Side-chain replacements in a nanobody designed against cytochrome c553

The target is cytochrome c553 from Pseudomonadota, possibly one domain of the protein.

Target sequence: MNTLRIASLAAAGLMTAPFAAAQDSAAGESVYQSVCKNCHGPTAKGMASFPKLIGQGPEYLSERLTAYRAKQPVGPNSALMYPIAGKLSDADIENVVAYITTELE

Starting nanobody, numbered sequentially along the chain: EVQLAESGGGLVEPGGSLRLSCAASGRTDGIYAMGWGRQAPGKQRELVATILSDGTKNYVDSVKGRFTISRDNAKNTVYLQMNSLKPEDTAVYYCNAFYFPGRLGVLLSWGQGTQVTVSS

Structure prediction before any mutation:
Amino acid sequence: MNTLRIASLAAAGLMTAPFAAAQDSAAGESVYQSVCKNCHGPTAKGMASFPKLIGQGPEYLSERLTAYRAKQPVGPNSALMYPIAGKLSDADIENVVAYITTELE
Amino acid sequence: EVQLAESGGGLVEPGGSLRLSCAASGRTDGIYAMGWGRQAPGKQRELVATILSDGTKNYVDSVKGRFTISRDNAKNTVYLQMNSLKPEDTAVYYCNAFYFPGRLGVLLSWGQGTQVTVSS
Repeated sequence: MNTLRIASLAAAGLMTAPFAAAQDSAAGESVYQSVCKNCHGPTAKGMASFPKLIGQGPEYLSERLTAYRAKQPVGPNSALMYPIAGKLSDADIENVVAYITTELE
Repeated sequence: EVQLAESGGGLVEPGGSLRLSCAASGRTDGIYAMGWGRQAPGKQRELVATILSDGTKNYVDSVKGRFTISRDNAKNTVYLQMNSLKPEDTAVYYCNAFYFPGRLGVLLSWGQGTQVTVSS
């Protein structure tokens, strides 16, 4: 009556699978609160010269931050973002974009 | 933290000139950009001119060719030369500073403002 079938669970073959890089909106919150909030607002609604970030698609936000790291002008006041974006890793960008687009709406 | 002190506002006729000054004090070593914003009655505050530590300058379209931003790095002081002033330039002008308080984070500080009035 015993558990003869259990060894087939051999999940050991799965425990070495590296996780693909994934968005982490909790880490993104930390980036947003320290880097973005003081200009774009606590809920990313922006202000006159600092555009709102809510309501943008994740591809839009990622492309803008990547462009700023490359010092490419993509709109008014782009140069203010160059030193900021230059401090962001690829993971920081993925995480903050996830935070903005999922947690801030 | 950074403290900002503006001066140079006043009443001027259309076509006249003013020069605004703003001195930064406190923890100024992380400042990477300084500049000016303005808020006209009934409007939101807008950036007017910004100068980065590498010398890059940006202006809002409505002041290009009339306003010039400059900086004295030794004094942590930024200037806004405003020429050919128009009634629509009437606003409270606020100095600002963008700075890194440490390895992480970005802060934006504003001064208390100086009134510029352009009126005949």

All structures and outcomes here are model predictions, not experimental measurements.

The starting design is the first reference, and variant 1 makes the replacement p.Val106Ser in CDR3. Val106 packs against target Val35 and Ile84 and forms backbone hydrogen bonds with Ser34 and Asn38. Predicted affinity falls. Serine keeps only a hydrogen bond to Asn38, and several packing contacts elsewhere disappear, although binder Leu107 gains one with Val35. The side chain is probably too small and polar to cover this nonpolar patch.

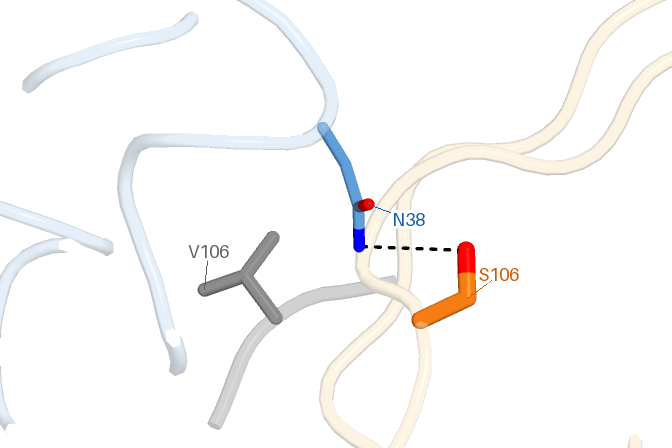
p.Val106Ser near target Asn38, with the old binder laid onto the new pose, the old side chain gray, the new one orange and target residues blue. The close-ups each come from a single predicted structure, whose polar contacts are dashed; the text counts only contacts that most of the models share.

Variant 2, p.Leu107Ile, alters a CDR3 residue that only grazes target Asn38. The replacement is predicted to be harmless but brings no gain, so it is not kept. Isoleucine is just as peripheral, which may explain the tolerance, though binder Val106 loses its packing on Val35.

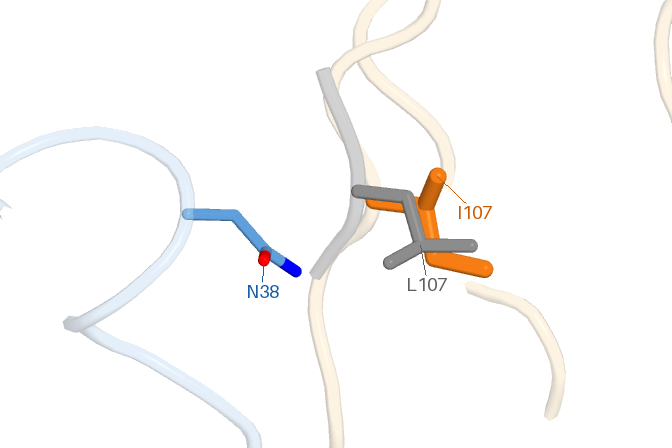
p.Leu107Ile beside target Asn38.

Variant 3 is p.Thr50Asn/p.Leu52Ala/p.Phe98Asp/p.Leu107Ile. In CDR2, Thr50 rests on target Leu80, and Leu52 on Ala79 and Pro83. In CDR3, Phe98 contacts target Cys39, Phe50 and Leu80, while Leu107 brushes Asn38. This variant is far less likely to bind, by the model, and no reliable pose emerges. Since p.Leu107Ile is neutral alone, the likely cause lies among the other three, which shrink a nonpolar side chain or put polar groups against a hydrophobic surface.

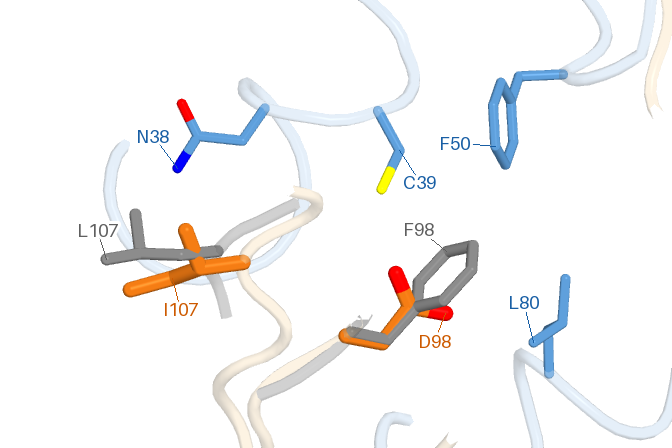
p.Phe98Asp and p.Leu107Ile laid onto the earlier design's pose, with target Asn38, Cys39, Phe50 and Leu80.

In variant 4, p.Phe100Trp/p.Gly105Leu, the original Phe100 lies against target Pro83 and Lys87, and Gly105 hardly reaches Ser34 and Val35. The pair scores below the reference. Trp100 keeps the same partners, Leu105 packs on Ser34, and the backbone of binder Leu104 gains a hydrogen bond to that serine. These contacts do not explain the decline, though the added bulk might strain the loop.

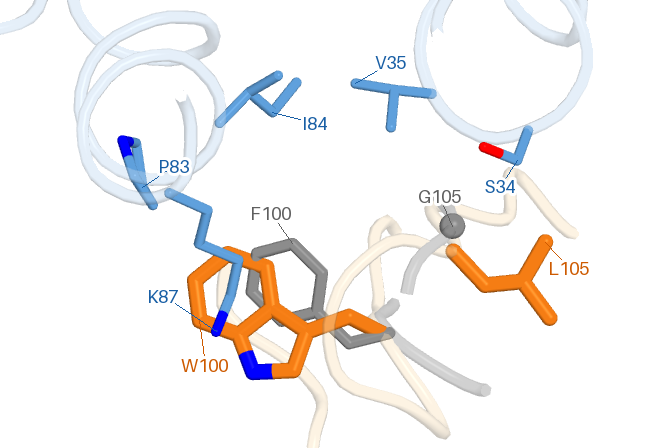
p.Phe100Trp and p.Gly105Leu with target Ser34, Val35, Pro83, Ile84 and Lys87.

Variant 5 combines p.Phe98Tyr/p.Pro101Leu/p.Arg103Tyr/p.Val106Gln in CDR3. Phe98 sits on target Cys39, Phe50 and Leu80, Pro101 has no steady partner, Arg103 skims Lys87, and Val106 spans Ser34, Val35, Asn38 and Ile84. Predicted affinity rises, and this variant becomes the reference. Tyr98 and Gln106 preserve their predecessors' contacts, and Leu101 remains without a partner. Tyr103 packs on Lys87 and forms a backbone hydrogen bond with it, and binder Leu104 also reaches this lysine, while binder Tyr32 loses its links to Leu80 and Ile84. Removing a positive charge near Lys87 and covering its hydrocarbon stem may help, but no single replacement can be credited.

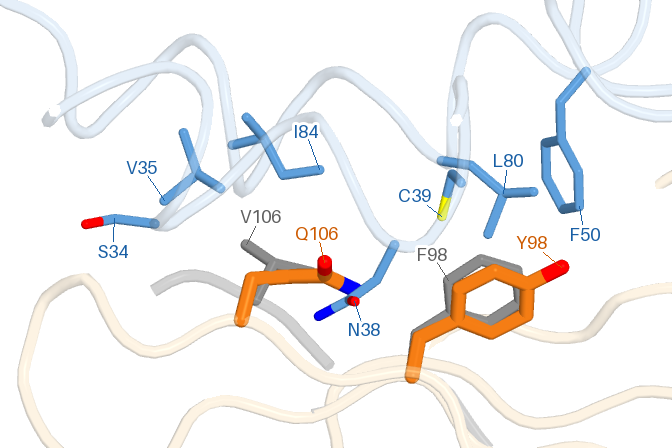
p.Val106Gln and p.Phe98Tyr with target Ser34, Val35, Asn38, Cys39, Phe50, Leu80 and Ile84.

Variant 6 is p.Leu52Tyr/p.Thr56Val/p.Gln106Met/p.Leu108His. Leu52 packs on target Ala79, which Thr56 just reaches. Gln106 holds the site around Ser34 and Asn38, and Leu108 lies on target Cys39 and Phe50. The set is predicted to destabilize the complex greatly. Met106 moves to Pro83 and Ile84 and loses both backbone hydrogen bonds. Tyr52 extends to Leu80 as binder Thr50 leaves it, Val56 has no steady contact, and the more polar His108 keeps leucine's partners. The binder appears to shift, and new hydrogen bonds elsewhere evidently do not compensate.

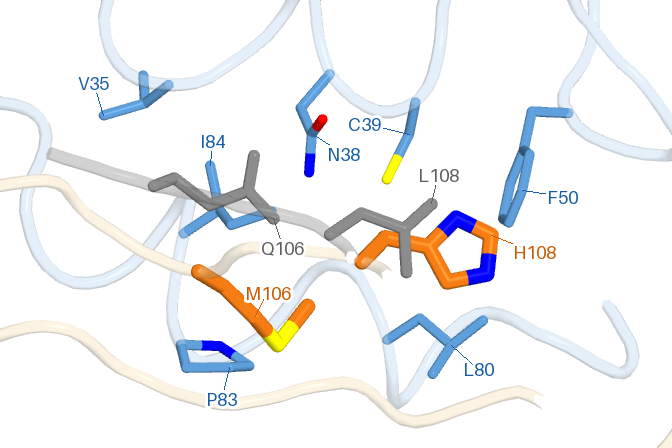
p.Gln106Met and p.Leu108His with target residues including Asn38, Cys39, Phe50, Pro83 and Ile84.

Variant 7 carries p.Tyr98Leu/p.Phe100Tyr/p.Tyr103Phe/p.Leu108Thr. Tyr98 and Leu108 share target Cys39 and Phe50, with Tyr98 also on Leu80. Phe100 covers Pro83, Ile84 and Lys87, and Tyr103 engages Lys87. The variant scores far below the reference, and the model cannot place it with confidence. Shrinking both residues over Cys39 and Phe50 is a plausible cause, although the two aromatic exchanges may contribute.

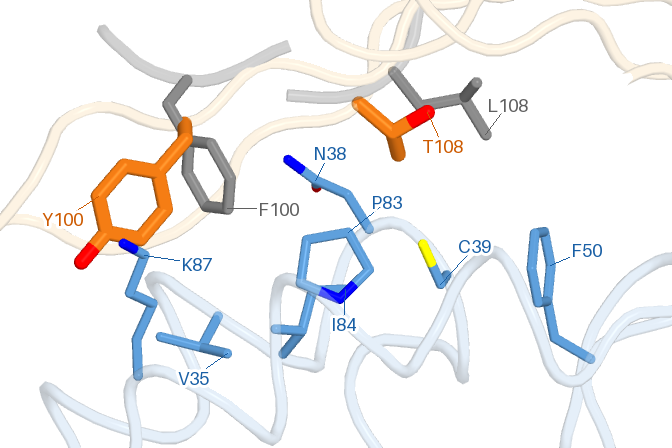
p.Leu108Thr and p.Phe100Tyr with target residues including Cys39, Phe50, Pro83, Ile84 and Lys87.

Variant 8, p.Leu107Phe, returns to the leucine that has only marginal contact with target Asn38. The replacement is predicted to be helpful and enters the reference. Phe107 is equally marginal, while binder Tyr103 loses its contacts with Lys87 and binder Leu104 its packing on Val35. The contacts do not account for the gain, which could come from an effect on the shape of CDR3.

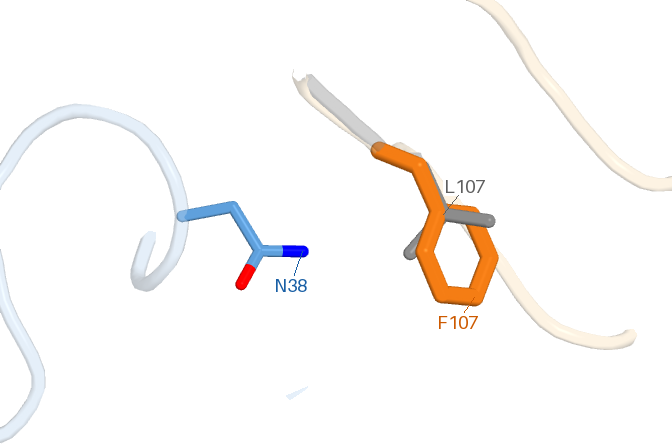
p.Leu107Phe beside target Asn38.

In variant 9, p.Lys57Ile/p.Gly105Asn, Lys57 of CDR2 has no steady target contact and Gly105 grazes target Ser34. The variant scores above the reference and takes its place. Ile57 likewise has no partner, and Asn105 only brushes Ser34 and Val35. However, binder Tyr103 again packs on Lys87, and Leu104 on both Val35 and Lys87. The benefit may be indirect, through better seating of the loop, and cannot be assigned to either replacement.

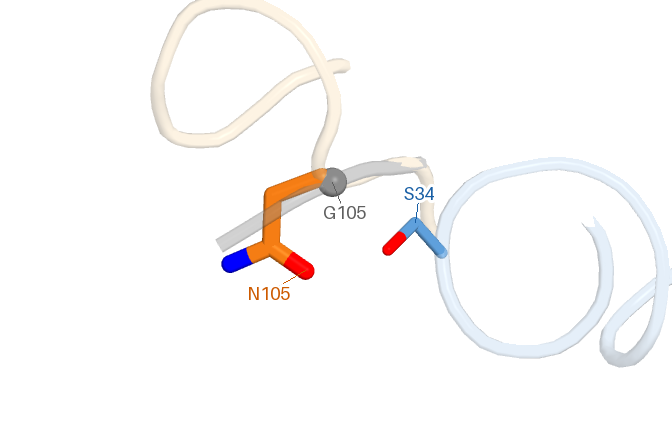
p.Gly105Asn beside target Ser34.

Variant 10 introduces p.Thr50Asp/p.Tyr98Gln/p.Phe100Thr/p.Leu108Asn. Together, the four original residues cover target Cys39, Phe50, Leu80, Pro83, Ile84 and Lys87. Predicted affinity falls steeply, and there is no dependable pose. Polar or charged side chains now occupy the main packing positions, and they would probably give up water on binding without finding good partners in return.

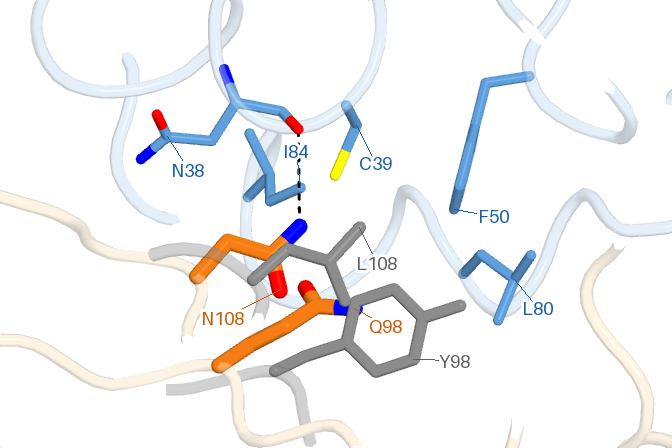
p.Leu108Asn and p.Tyr98Gln with target Asn38, Cys39, Phe50, Leu80 and Ile84.

Variant 11 is p.Thr50Phe/p.Gln106Lys. Thr50 touches target Leu80, and Gln106 pairs its backbone with Ser34 and Asn38 while packing on Val35 and Ile84. By the model, the variant is much less likely to bind. The new phenylalanine spreads across Asn77, Ala79 and Leu80, and Lys106 retains all of glutamine's contacts. Crowding by the ring or a charge against Val35 and Ile84 could be responsible, but the two effects are not separated.

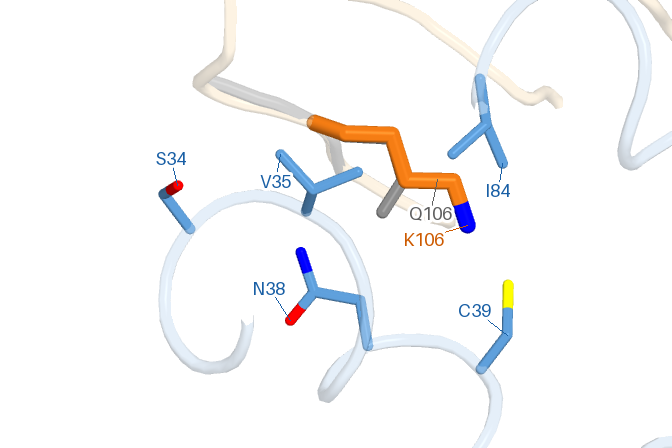
p.Gln106Lys with target Ser34, Val35, Asn38, Cys39 and Ile84.

Variant 12 makes the replacements p.Leu52Phe/p.Thr56Asn/p.Phe100Met/p.Tyr103Trp. Leu52 and, faintly, Thr56 meet target Ala79. Phe100 covers Pro83, Ile84 and Lys87, and Tyr103 packs on and hydrogen-bonds to Lys87. The combination is predicted to be strongly harmful. Met100 keeps only Lys87, Trp103 scarcely reaches it, and Asn56 has no steady partner. Phe52 extends to Leu80, which binder Thr50 loses. Reduced coverage of the helix bearing Pro83 and Ile84 probably outweighs new contacts from binder Arg45 and Asn58.

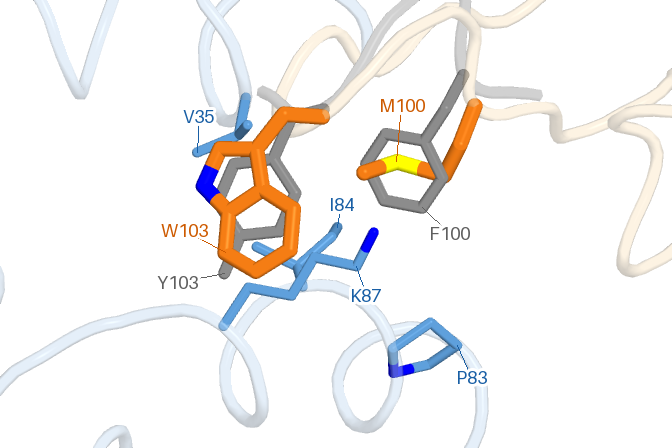
p.Phe100Met and p.Tyr103Trp with target Val35, Pro83, Ile84 and Lys87.

Variant 13 is p.Leu52Phe/p.Asn58Lys/p.Gly102Ser/p.Tyr103Arg. Leu52 rests on target Ala79, Asn58 hydrogen-bonds to Asn77, Gly102 has no regular partner, and Tyr103 lies against Lys87. Predicted affinity falls. Lys58 loses the hydrogen bond and only skims Ala79, Ser102 remains free, and Arg103 bonds to the backbone of Lys87 without packing on it. Once more, Phe52 reaches Leu80 and binder Thr50 loses it, which suggests that a ring at position 52 competes with the threonine. Any of these losses could contribute.

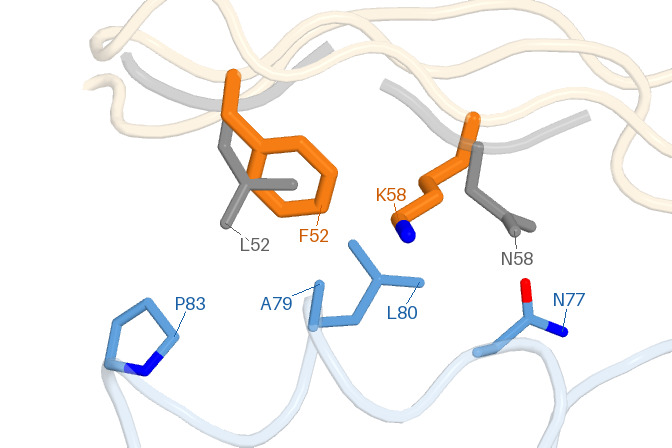
p.Leu52Phe and p.Asn58Lys with target Asn77, Ala79, Leu80 and Pro83.

Variant 14 carries p.Leu52Ile/p.Phe100Ser/p.Tyr103Leu/p.Leu104Phe. Leu52 contacts target Ala79, while Phe100, Tyr103 and Leu104 cluster around Lys87, with Phe100 also on Pro83 and Ile84 and Leu104 on Val35. The variant scores well below the reference. Ser100 offers only a hydrogen bond to Lys87, Leu103 keeps the packing but not the backbone bond, and Phe104 moves to Val31 and Ser34. Ile52 adds Leu80, and binder Tyr98 loses Cys39. The breakup of the nonpolar cluster in CDR3 is a likely reason.

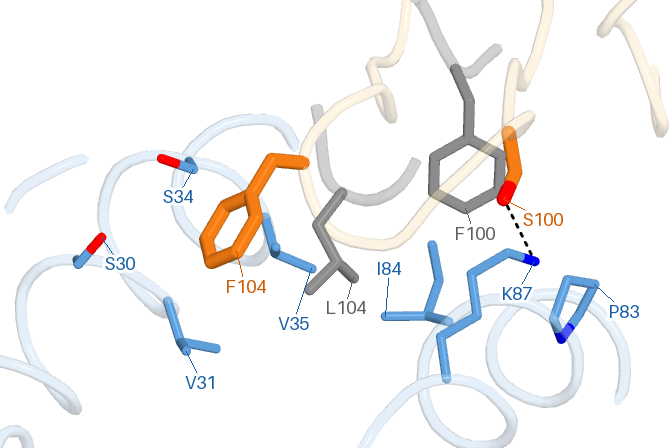
p.Leu104Phe and p.Phe100Ser with target residues including Val31, Ser34, Pro83, Ile84 and Lys87.

Variant 15, p.Thr50Asp, changes only the threonine that packs on target Leu80. This is predicted to destabilize the complex severely, leaving no trustworthy pose. A carboxylate is probably costly to bury against leucine. This replacement alone could account for the outcome of variant 10, which therefore says little about its other three.

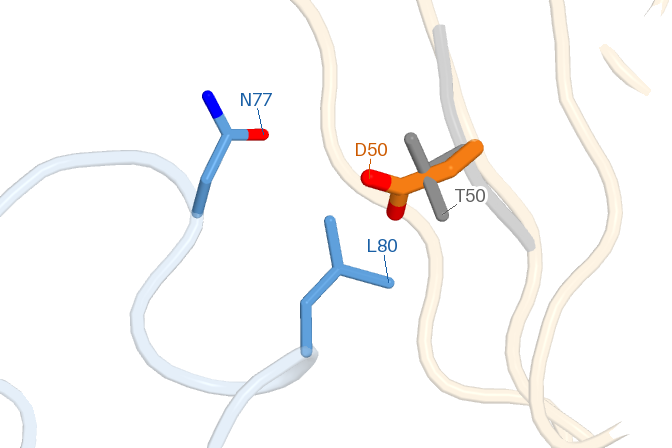
p.Thr50Asp laid onto the earlier design's pose, with target Asn77 and Leu80.

Variant 16 is p.Tyr98Trp/p.Asn105His/p.Gln106Leu/p.Phe107Tyr. Tyr98 sits on target Cys39, Phe50 and Leu80, and Gln106 engages Ser34, Val35, Asn38 and Ile84, with Asn105 and Phe107 lightly touching the same helix as Ser34. Predicted affinity drops sharply. All four new residues retain the old contacts, and binder Tyr32, Gln44 and Leu104 even gain some. The contacts leave the result unexplained, although tryptophan may be too large for its site.

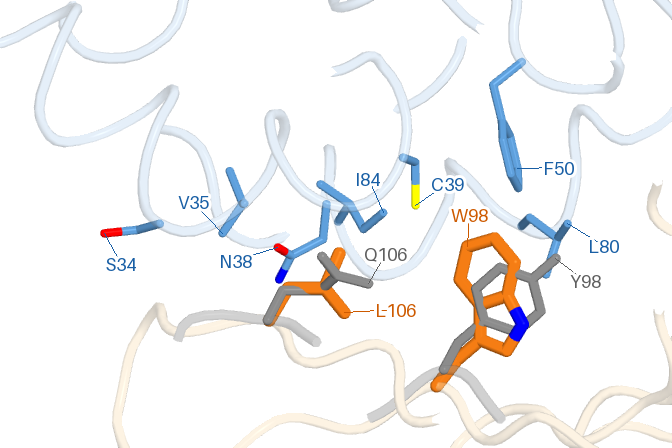
p.Gln106Leu and p.Tyr98Trp with target Ser34, Val35, Asn38, Cys39, Phe50, Leu80 and Ile84.

Variant 17, p.Tyr98Thr, removes the ring that bridges target Cys39, Phe50 and Leu80. The replacement is predicted to be harmful. Threonine loses the phenylalanine altogether and only just reaches the other two residues, so it appears too short to fill the site.

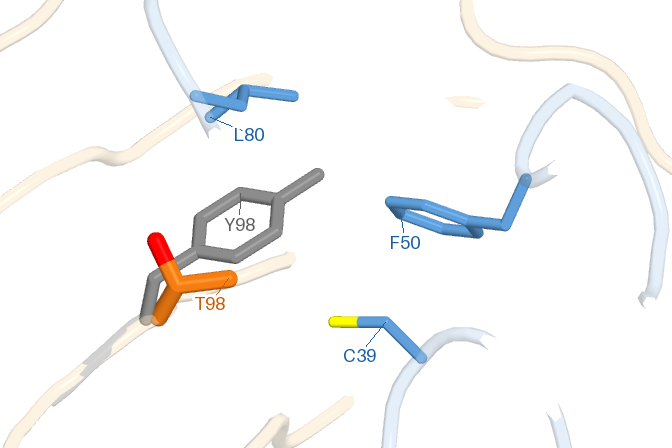
p.Tyr98Thr with target Cys39, Phe50 and Leu80.

The best design overall is variant 9, which carries p.Lys57Ile/p.Phe98Tyr/p.Pro101Leu/p.Arg103Tyr/p.Gly105Asn/p.Val106Gln/p.Leu107Phe relative to the start. It scores far above the starting design, and its interface is predicted with confidence.

Final sequence: EVQLAESGGGLVEPGGSLRLSCAASGRTDGIYAMGWGRQAPGKQRELVATILSDGTINYVDSVKGRFTISRDNAKNTVYLQMNSLKPEDTAVYYCNAYYFLGYLNQFLSWGQGTQVTVSS

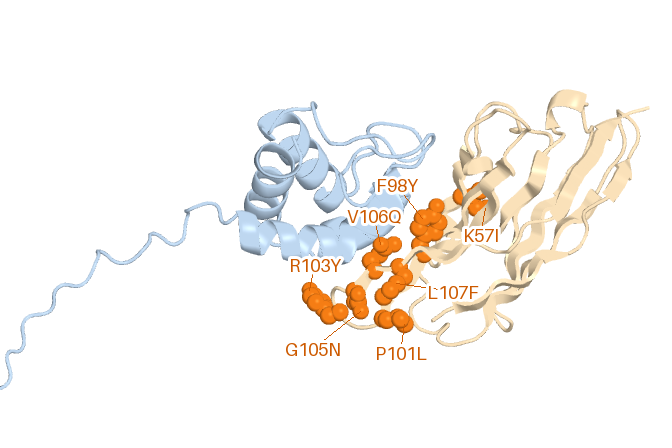
The final complex, with the target pale blue, the binder pale orange and side chains that differ from the start shown as orange spheres.

For this target, the predictions favor a largely nonpolar CDR3 surface held by backbone hydrogen bonds. Binder position 98 suits tyrosine or phenylalanine, working with Leu108 to cover target Cys39 and Phe50 and also reaching Leu80. Binder Phe100 covers Pro83 and Ile84 and joins Tyr103 and Leu104 around target Lys87. Position 106 suits an uncharged side chain such as glutamine or valine, which packs on Val35 and Ile84 while the backbone bonds to Ser34 and Asn38. Outside CDR3, the favored arrangement keeps a small, neutral Thr50 on target Leu80, Leu52 on Ala79, Asn58 bonded to Asn77, Tyr32 on Pro83, and framework Leu47 on target Ser49 and Phe50. At the margin, Phe107 and the pair Ile57 and Asn105 are predicted to help despite little or no direct contact.

The clearest choices to avoid are aspartate at binder position 50 and short polar residues such as threonine at 98 or serine at 106. Rings at 50 or 52, tryptophan at 98, 100 or 103, and any departure from Phe100 or Leu108 occur only in lower-scoring combinations, so the evidence against each is weaker. Extra bulk and additional contacts do not by themselves raise predicted affinity.